# Mutations in a nanobody modelled against a mycobacterial short chain dehydrogenase

The nanobody covers a largely nonpolar surface of a short chain dehydrogenase family protein from Mycobacterium, formed by helices near the C-terminus and the loops beside them. The structures are models, and each mutation's effect on binding is judged by computation rather than measured.

Target sequence: MNNAAIPKRRAVTALKPDDVEEVMRVNFFAPMRMTLALLPRMLARRSGIVVNVSSVGGRLGITHEAAYCASKFALCGWSEAMAVDLAGTGVSVKLVQPGPVDTEIWDRPDNDEPLYRGPKVGADLVAEGIVAAIGSDRFEHYLPEVMALKDVVDAKNADLDAFIAGAAAMTWQ

Starting nanobody: QVQLQESGGGLVQPGGSLRLSCAASGTIADILRIGWYRQAPGKERELVASIFGPSFKIYAESVEGRFTISRDNVKNTLYLQMNSLKPEDTAMYYCRDFDTDSWGQGTQVTVSS

Here is the predicted structure of the unmutated complex.
């Protein structure tokens, strides 16, 4: 299971390339390398479950989260392609998309203040969602279910220009 | 927990209009997703419209073009403007804060022929 992540909350106009590279290394390249190292044994056994924990920010572009979103989008695309390649092998892939989760990611130094000020999803609820994903036939799981975040992602994909306009008008304060 | 209170329901003729209001005890601008559901007698609750963030609006197909959701952060109020009402729109309408799964008590809308 690949769950480690770091943020870089910064407007793209102030973002530095090294910050983006660090976010990609931790949030995408590290889980990718771990998976490739373990995959041959899973294939030999015809058994295994790869669980990738991305974010709703892996399906939605979020203001001041360009680096984070890039890394989580990459993990989503990687996970989809893996699921396609691994179909019928006995190895399955699950993708988990949490909303805002109550972790230390909000408190990291050298990050702008979060724009989201509402309630955060508890880590226990995320863990419960991961267990449910392991037992499910479905590939992708949005958490918590009560926020219905898949509906937001579907609407964004149906009209990306409307989403960008609505997100560009965002002032959380 | 956010407390929500709906108002503005009533009896209206087909083709008429109503504006529903939802007052919140907390700061409505801080809510990531907030919206309106409805429930007709003998049916399940269905999503009518929601706002994600300040202004990304999502409508059920059955109301698109007729209903407009909006949020007034100064008045701390969510609105649903319902135009061109049909008898099929008759239902109890509920305001919901998706972030906390909080619901209001509802306001009845009746569209009578």
């Amino acid at each position: 299971m690949n769950n480690a992540a770091i943020p870089k909350r910064r407007a793209v106009t102030a973002l530095k390339p090294d910050d983006v590279e660090e976010v990609m290394r931790v949030n995408f390249f590290a889980p990718m390398r771990m998976t490739l190292a373990l995959l041959p044994r899973m294939l030999a056994r015809r058994s295994g479950i790869v669980v990738n924990v991305s974010s709703v920010g892996g399906r939605l572009g979020i203001t001041h989260e360009a680096a984070y979103c890039a890394s989580k989008f990459a993990l989503c695309g990687w996970s989809e392609a893996m699921a396609v390649d691994l179909a019928g092998t006995g190895v399955s892939v699950k993708l988990v998309q949490p909303g805002p989760v109550d972790t230390e990611i909000w408190d990291r130094p050298d990050n702008d203040e979060p724009l989201y000020r509402g309630p955060k999803v508890g880590a226990d609820l995320v863990a419960e969602g991961i267990v449910a994903a392991i037992g499910s036939d479905r590939f992708e799981h949005y958490l918590p279910e009560v926020m219905a975040l898949k509906d937001v992602v579907d609407a964004k994909n149906a009209d990306l220009d409307a989403f960008i306009a609505g997100a560009a008008a965002m002032t959380w304060q | 927990q956010v407390q929500l209170q709906e108002s503005g329901g009533g009896l209206v003729q087909p083709g008429g209009s109503l504006r529903l209001s939802c007052a919140a005890s907390g700061t409505i601008a801080d809510i990531l997703r907030i919206g309106w559901y409805r429930q007709a007698p003998g049916k399940e609750r269905e999503l009518v419209a929601s706002i994600f963030g300040p202004s990304f609006k999502i409508y059920a197909e059955s109301v698109e073009g007729r209903f407009t959701i909006s949020r007034d952060n100064v008045k701390n109020t969510l609105y649903l403007q319902m135009n061109s009402l049909k008898p099929e729109d008759t239902a109890m309408y509920y305001c919901r804060d998706f972030d906390t799964d909080s619901w209001g008590q509802g306001t009845q809308v009746t569209v009578s022929s």

Residues are numbered sequentially along each chain, without an antibody numbering scheme. Initially, the nanobody's CDR1 and CDR3 meet the target around Tyr116 to Pro119 and Val146 to Ala148, while CDR2 lies mainly along the helices between Val152 and Met170. Each trial is made from, and compared with, the best design so far.

## Trial 1: D101Q

Asp101 in CDR3 rests against the target's Val146. Replacing it with glutamine reduces predicted binding. Gln101 touches the same valine, so the contacts do not explain the difference. The starting design is retained.

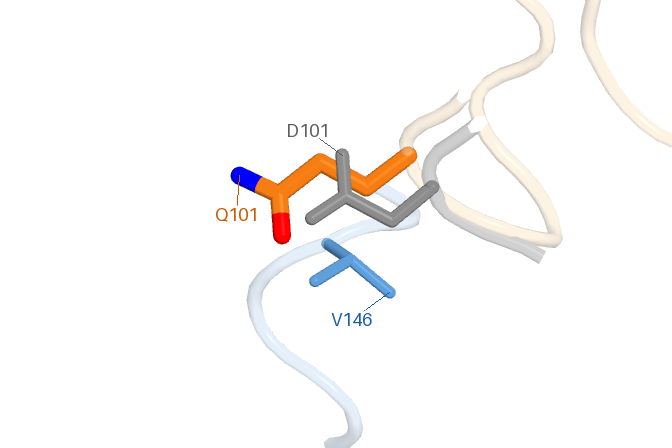
D101Q beside the target's Val146, with the old side chain in gray, the new one in orange and target residues in blue. These views use one predicted model apiece and draw its polar contacts as dashes; the description keeps to bonds found in a majority of the models.

## Trial 2: D30E/L32V/G53M/D99W

In CDR1, Asp30 touches the target's Arg117, and Leu32 its Tyr116 and Met147. Gly53 in CDR2 only grazes the target's Trp172, and Asp99 in CDR3 meets its Pro119. Predicted affinity rises, and all four mutations are carried forward.

Glu30 and Val32 keep their predecessors' partners, while Met53 reaches Tyr116. Trp99 spreads over the target's Pro119, Lys120, Val121, Pro144 and Met147, although the nanobody's Ser55 loses a hydrogen bond to target Gly166. Larger nonpolar side chains plausibly bury more surface, but this trial cannot apportion the credit.

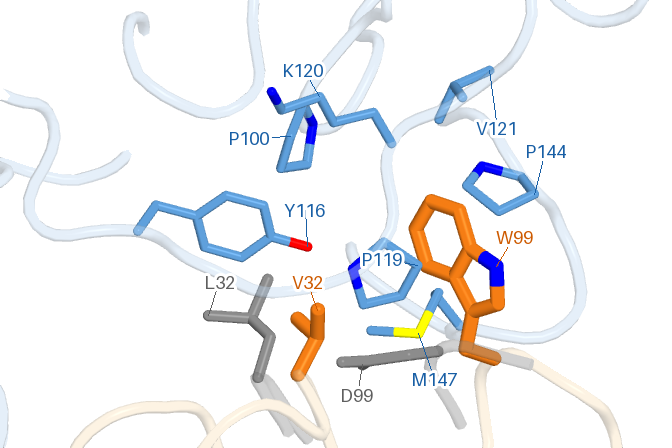
D99W and L32V with target residues including Tyr116, Pro119, Pro144 and Met147.

## Trial 3: E30N/V32I/F52G/F98L

Glu30 and Val32 sit at the target's Arg117 and Tyr116/Met147, respectively. Phe52 in CDR2 contacts its Leu60, Leu149 and Val152, and Phe98 in CDR3 its Met147. Predicted binding is greatly reduced, with no reliable placement of the nanobody, and the set is discarded. Glycine at 52 would leave a hydrophobic patch uncovered, though the other mutations may contribute.

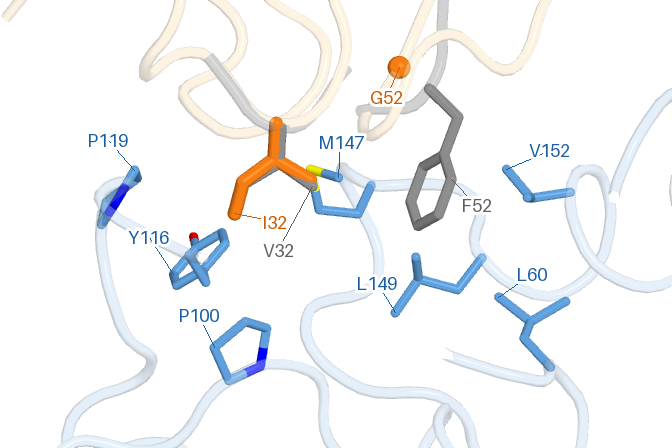
V32I and F52G, superimposed on the earlier design's pose, near the target's Leu60, Tyr116, Met147 and Leu149.

## Trial 4: R33T

Arg33 in CDR1 hydrogen-bonds to the target backbone at Met147 and Ala148 and lies against Met147 and Val152. Threonine here is predicted to be very harmful, and arginine stays. The complex can no longer be modelled with confidence, probably because threonine is too short to reach the backbone carbonyls that accept arginine's hydrogen bonds.

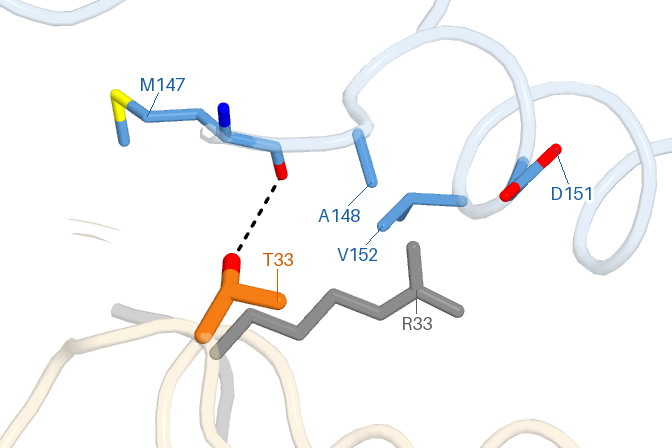
R33T near the target's Met147, Ala148, Asp151 and Val152.

## Trial 5: T100R

Thr100 in CDR3 has no consistent contact with the target. Arginine in its place is expected to enhance affinity and is adopted. Arg100 also lacks a steady partner in this model, leaving the gain unexplained by contacts.

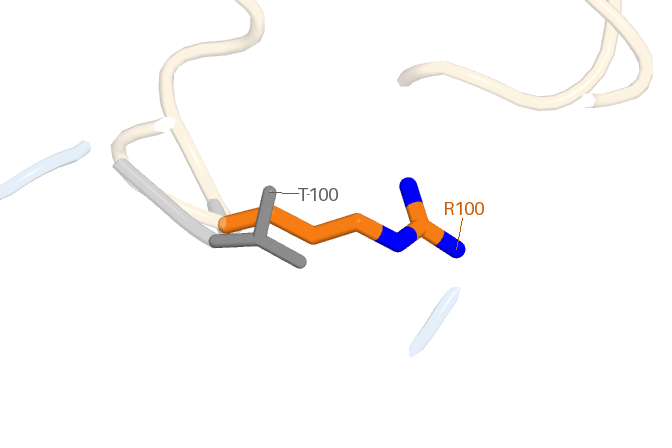
T100R, with no target residue close enough to be drawn.

## Trial 6: V32L

Val32 now touches the target's Tyr116, Pro119 and Met147. With the original leucine restored, predicted binding is improved, making this the best design so far.

Leu32 keeps Tyr116 and Met147 and trades Pro119 for the target's Pro100, while the nanobody's Pro54 and Ser55 gain contact with target Thr171. The longer side chain probably fills this nonpolar recess better, which suggests that trial 2 gained despite L32V.

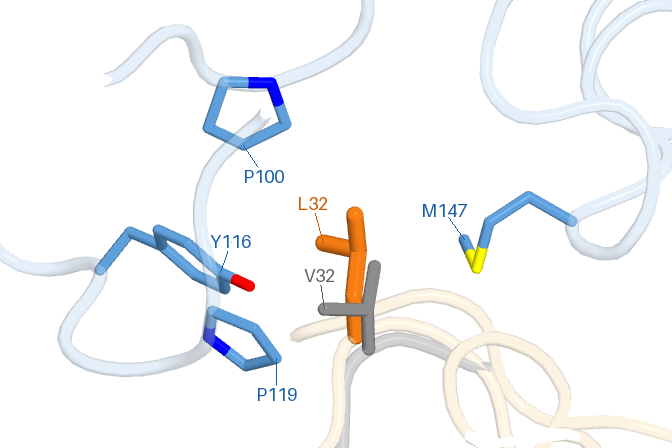
V32L among the target's Pro100, Tyr116, Pro119 and Met147.

## Trial 7: A29I/P54T/F56W/I58T

Ala29 in CDR1 just brushes the target's Gln173. In CDR2, Pro54 lies on its Gly166, Ala167, Thr171 and Trp172, Phe56 on its Val152, Ala155, Lys156, Ala162 and Phe163, and Ile58 on its Val152 and Ala155. Predicted affinity falls sharply, and none of the mutations is kept. No dependable binding mode emerges. Altering so much of CDR2 may spoil its fit along the helices, but no single cause can be assigned.

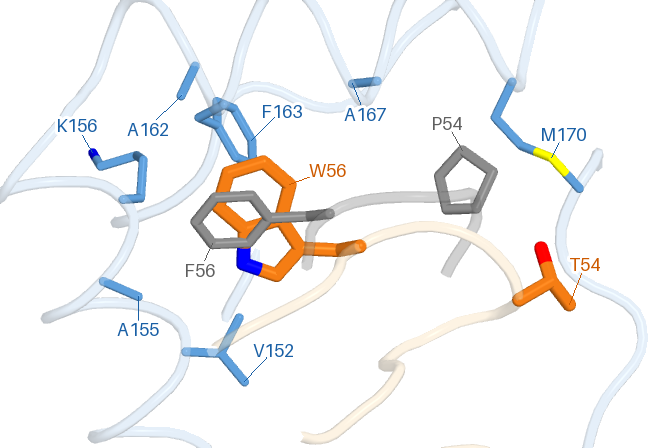
F56W and P54T near the target's Val152, Lys156, Phe163 and Ala167.

## Trial 8: E30I

Glu30 lies against the target's Arg117. Isoleucine is expected to reduce affinity substantially, so glutamate remains.

Ile30 still touches Arg117 and adds the target's Gly118 and Gln173, but the nanobody's framework residue Asn73 loses its hydrogen bond to the Gln173 backbone. That loss, or the removal of a negative charge beside arginine, may outweigh the extra packing.

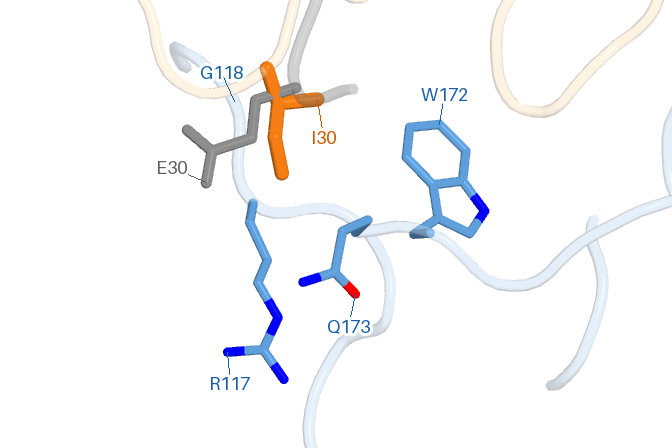
E30I with the target's Arg117, Gly118, Trp172 and Gln173.

## Trial 9: E30Q/R33V/P54L/F98L

Glu30 meets the target's Arg117, Arg33 bonds to its backbone at Met147 and Ala148, Pro54 sits by its Gly166 and Trp172, and Phe98 touches its Met147. Together the mutations are predicted to be very harmful and are dropped. The nanobody's position becomes uncertain. Valine cannot supply arginine's hydrogen bonds, which fits trial 4, although its effect is not isolated here.

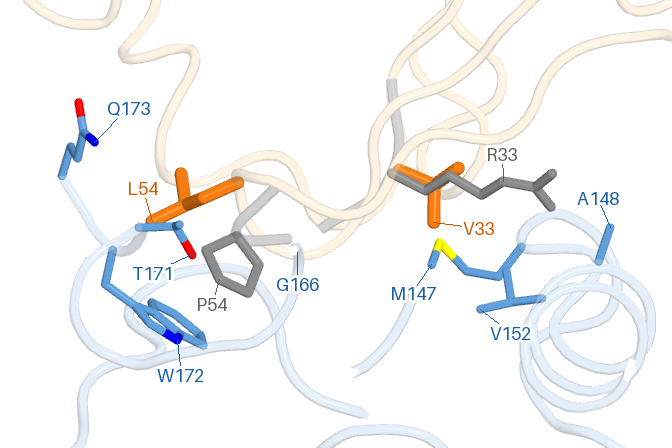
P54L and R33V, overlaid on the earlier design's pose, near the target's Met147, Ala148, Gly166 and Trp172.

## Trial 10: F52L

Phe52 covers the target's Leu60, Leu149 and Val152. Leucine brings a large fall in predicted affinity and is rejected. The model settles on no trustworthy pose. Since leucine is also hydrophobic, this patch seems to need the size or flat shape of the ring.

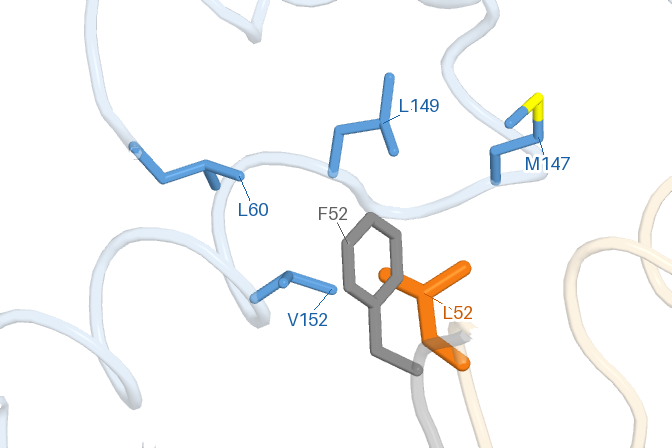
F52L beside the target's Leu60, Met147, Leu149 and Val152.

## Trial 11: L32F/R33L/I58L/R100Q

Leu32 sits among the target's Pro100, Tyr116 and Met147, next to the backbone-binding Arg33. Ile58 touches the target's Val152 and Ala155, and Arg100 now reaches its Pro119. Predicted binding is much reduced, and the best design so far stands. The variant cannot be placed reliably. Losing Arg33 is again a likely cause, so the result says little about the other positions.

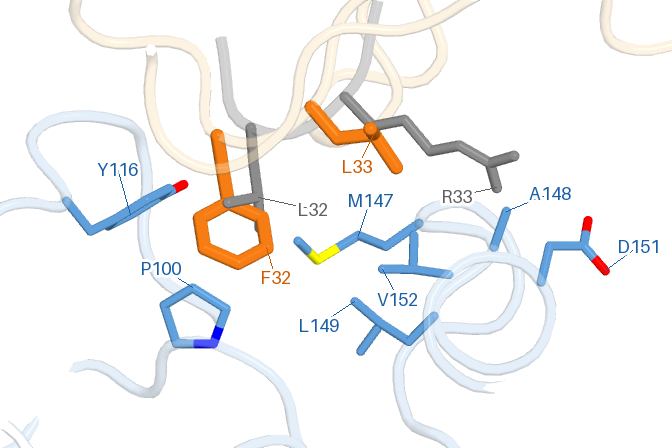
L32F and R33L near the target's Pro100, Tyr116, Met147 and Ala148.

## Trial 12: P54A/F56V/F98T/R100Y

Pro54 and Phe56 lie along the target's helices, while Phe98 and Arg100 touch its Met147 and Pro119, respectively. This combination is expected to reduce affinity greatly and is set aside. It yields no convincing complex. Replacing both phenylalanines with small branched residues probably sacrifices nonpolar packing, though the individual effects are unresolved.

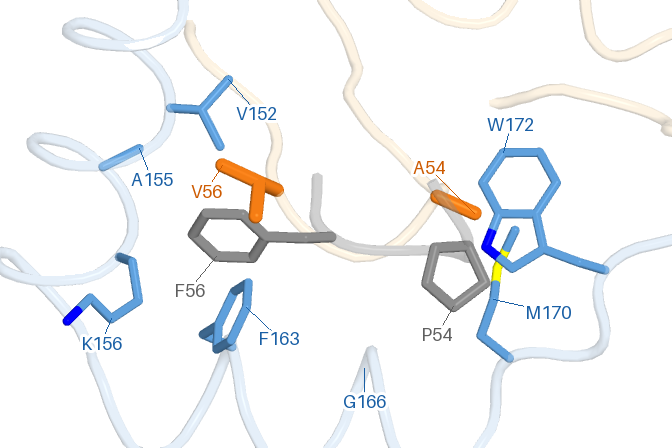
F56V and P54A near the target's Val152, Lys156, Phe163 and Gly166.

## Trial 13: W99D

Trp99 covers the target's Pro100, Pro119, Lys120, Val121, Pro144 and Met147. On reversion to aspartate, predicted affinity falls, so tryptophan is retained.

Asp99 reaches only Pro119, and the nanobody's Phe52 shifts from target Leu149 to Phe163. A small charged group seems poorly suited to this broad, mostly nonpolar surface. This single reversion supports a contribution from D99W in trial 2.

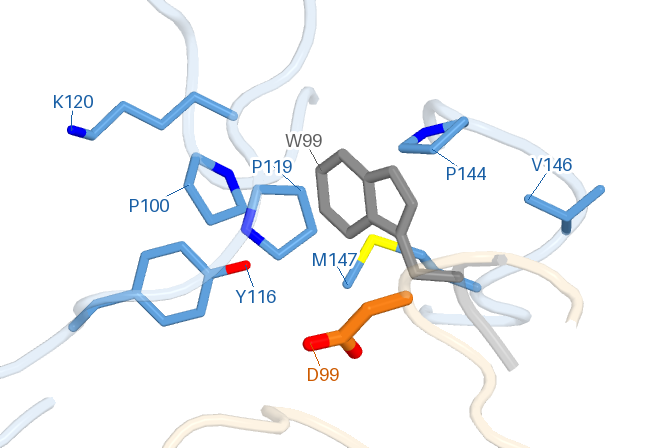
W99D with target residues including Pro100, Pro119, Pro144 and Met147.

## Trial 14: E30D/M53G/P54A/W99D

Glu30 touches the target's Arg117, Met53 its Tyr116 and Trp172, Pro54 its Gly166, Ala167, Thr171 and Trp172, and Trp99 the patch around its Pro119. Predicted binding is greatly reduced, and these mutations are not carried forward.

Asp30 keeps Arg117, but Asp99 retains only Pro119. Ala54 moves to the target's Met170, which Gly53 scarcely reaches. The loss exceeds that from W99D alone, suggesting that at least one of the other replaced residues also matters.

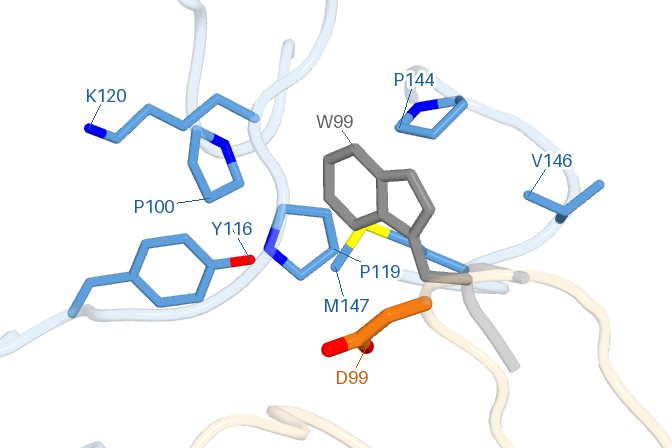
W99D near the target's Tyr116, Pro119, Lys120 and Met147.

## Trial 15: F56H

Phe56 rests on the target's Val152, Ala155, Lys156, Ala162 and Phe163. Histidine is predicted to be very harmful and is not adopted. No well-defined pose is found, perhaps because the smaller, more polar ring suits this hydrophobic groove poorly.

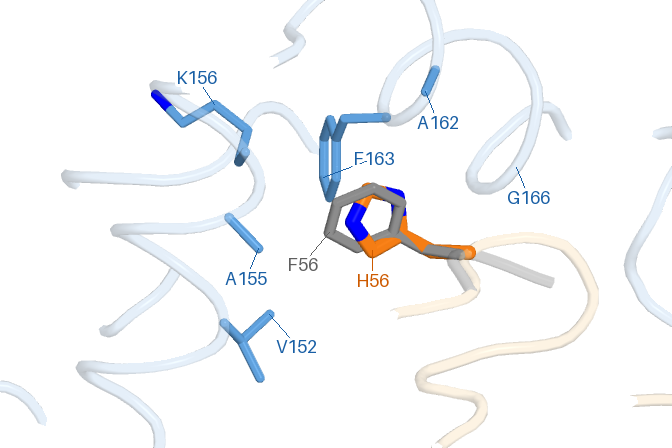
F56H, superimposed on the earlier design's pose, near the target's Val152, Ala155, Lys156 and Phe163.

## The final design

The best design overall comes from trial 6 and differs from the start by D30E/G53M/D99W/T100R. Its interface is modelled with confidence, and its predicted binding is greatly improved over the starting nanobody's.

Final nanobody: QVQLQESGGGLVQPGGSLRLSCAASGTIAEILRIGWYRQAPGKERELVASIFMPSFKIYAESVEGRFTISRDNVKNTLYLQMNSLKPEDTAMYYCRDFWRDSWGQGTQVTVSS

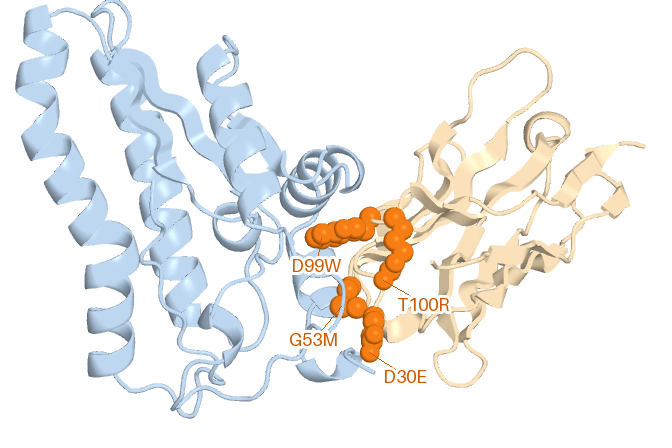
The whole final complex, with the target in pale blue, the nanobody in pale orange and side chains that differ from the start as orange spheres.

## What the predictions favor against this target

The predictions favor large nonpolar side chains arranged around an arginine that binds the target's backbone. Single mutations support the nanobody's Arg33 at target Met147 and Ala148, Phe52 on Leu60, Leu149 and Val152, Phe56 in the groove between Val152 and Phe163, and Trp99 on the patch around Pro119 and Pro144. They also favor leucine over valine at nanobody position 32, glutamate over isoleucine at 30, aspartate over glutamine at 101, and arginine over threonine at 100, the last two without a clear structural reason.

The nanobody's Met53, Pro54, Ile58 and Phe98 add nonpolar contacts, but none is tested alone. The changes to avoid, by these predictions, are shortening Arg33, exchanging the rings at 52, 56 or 99 for smaller or more polar groups, and putting a hydrophobic residue in place of the acid beside the target's Arg117.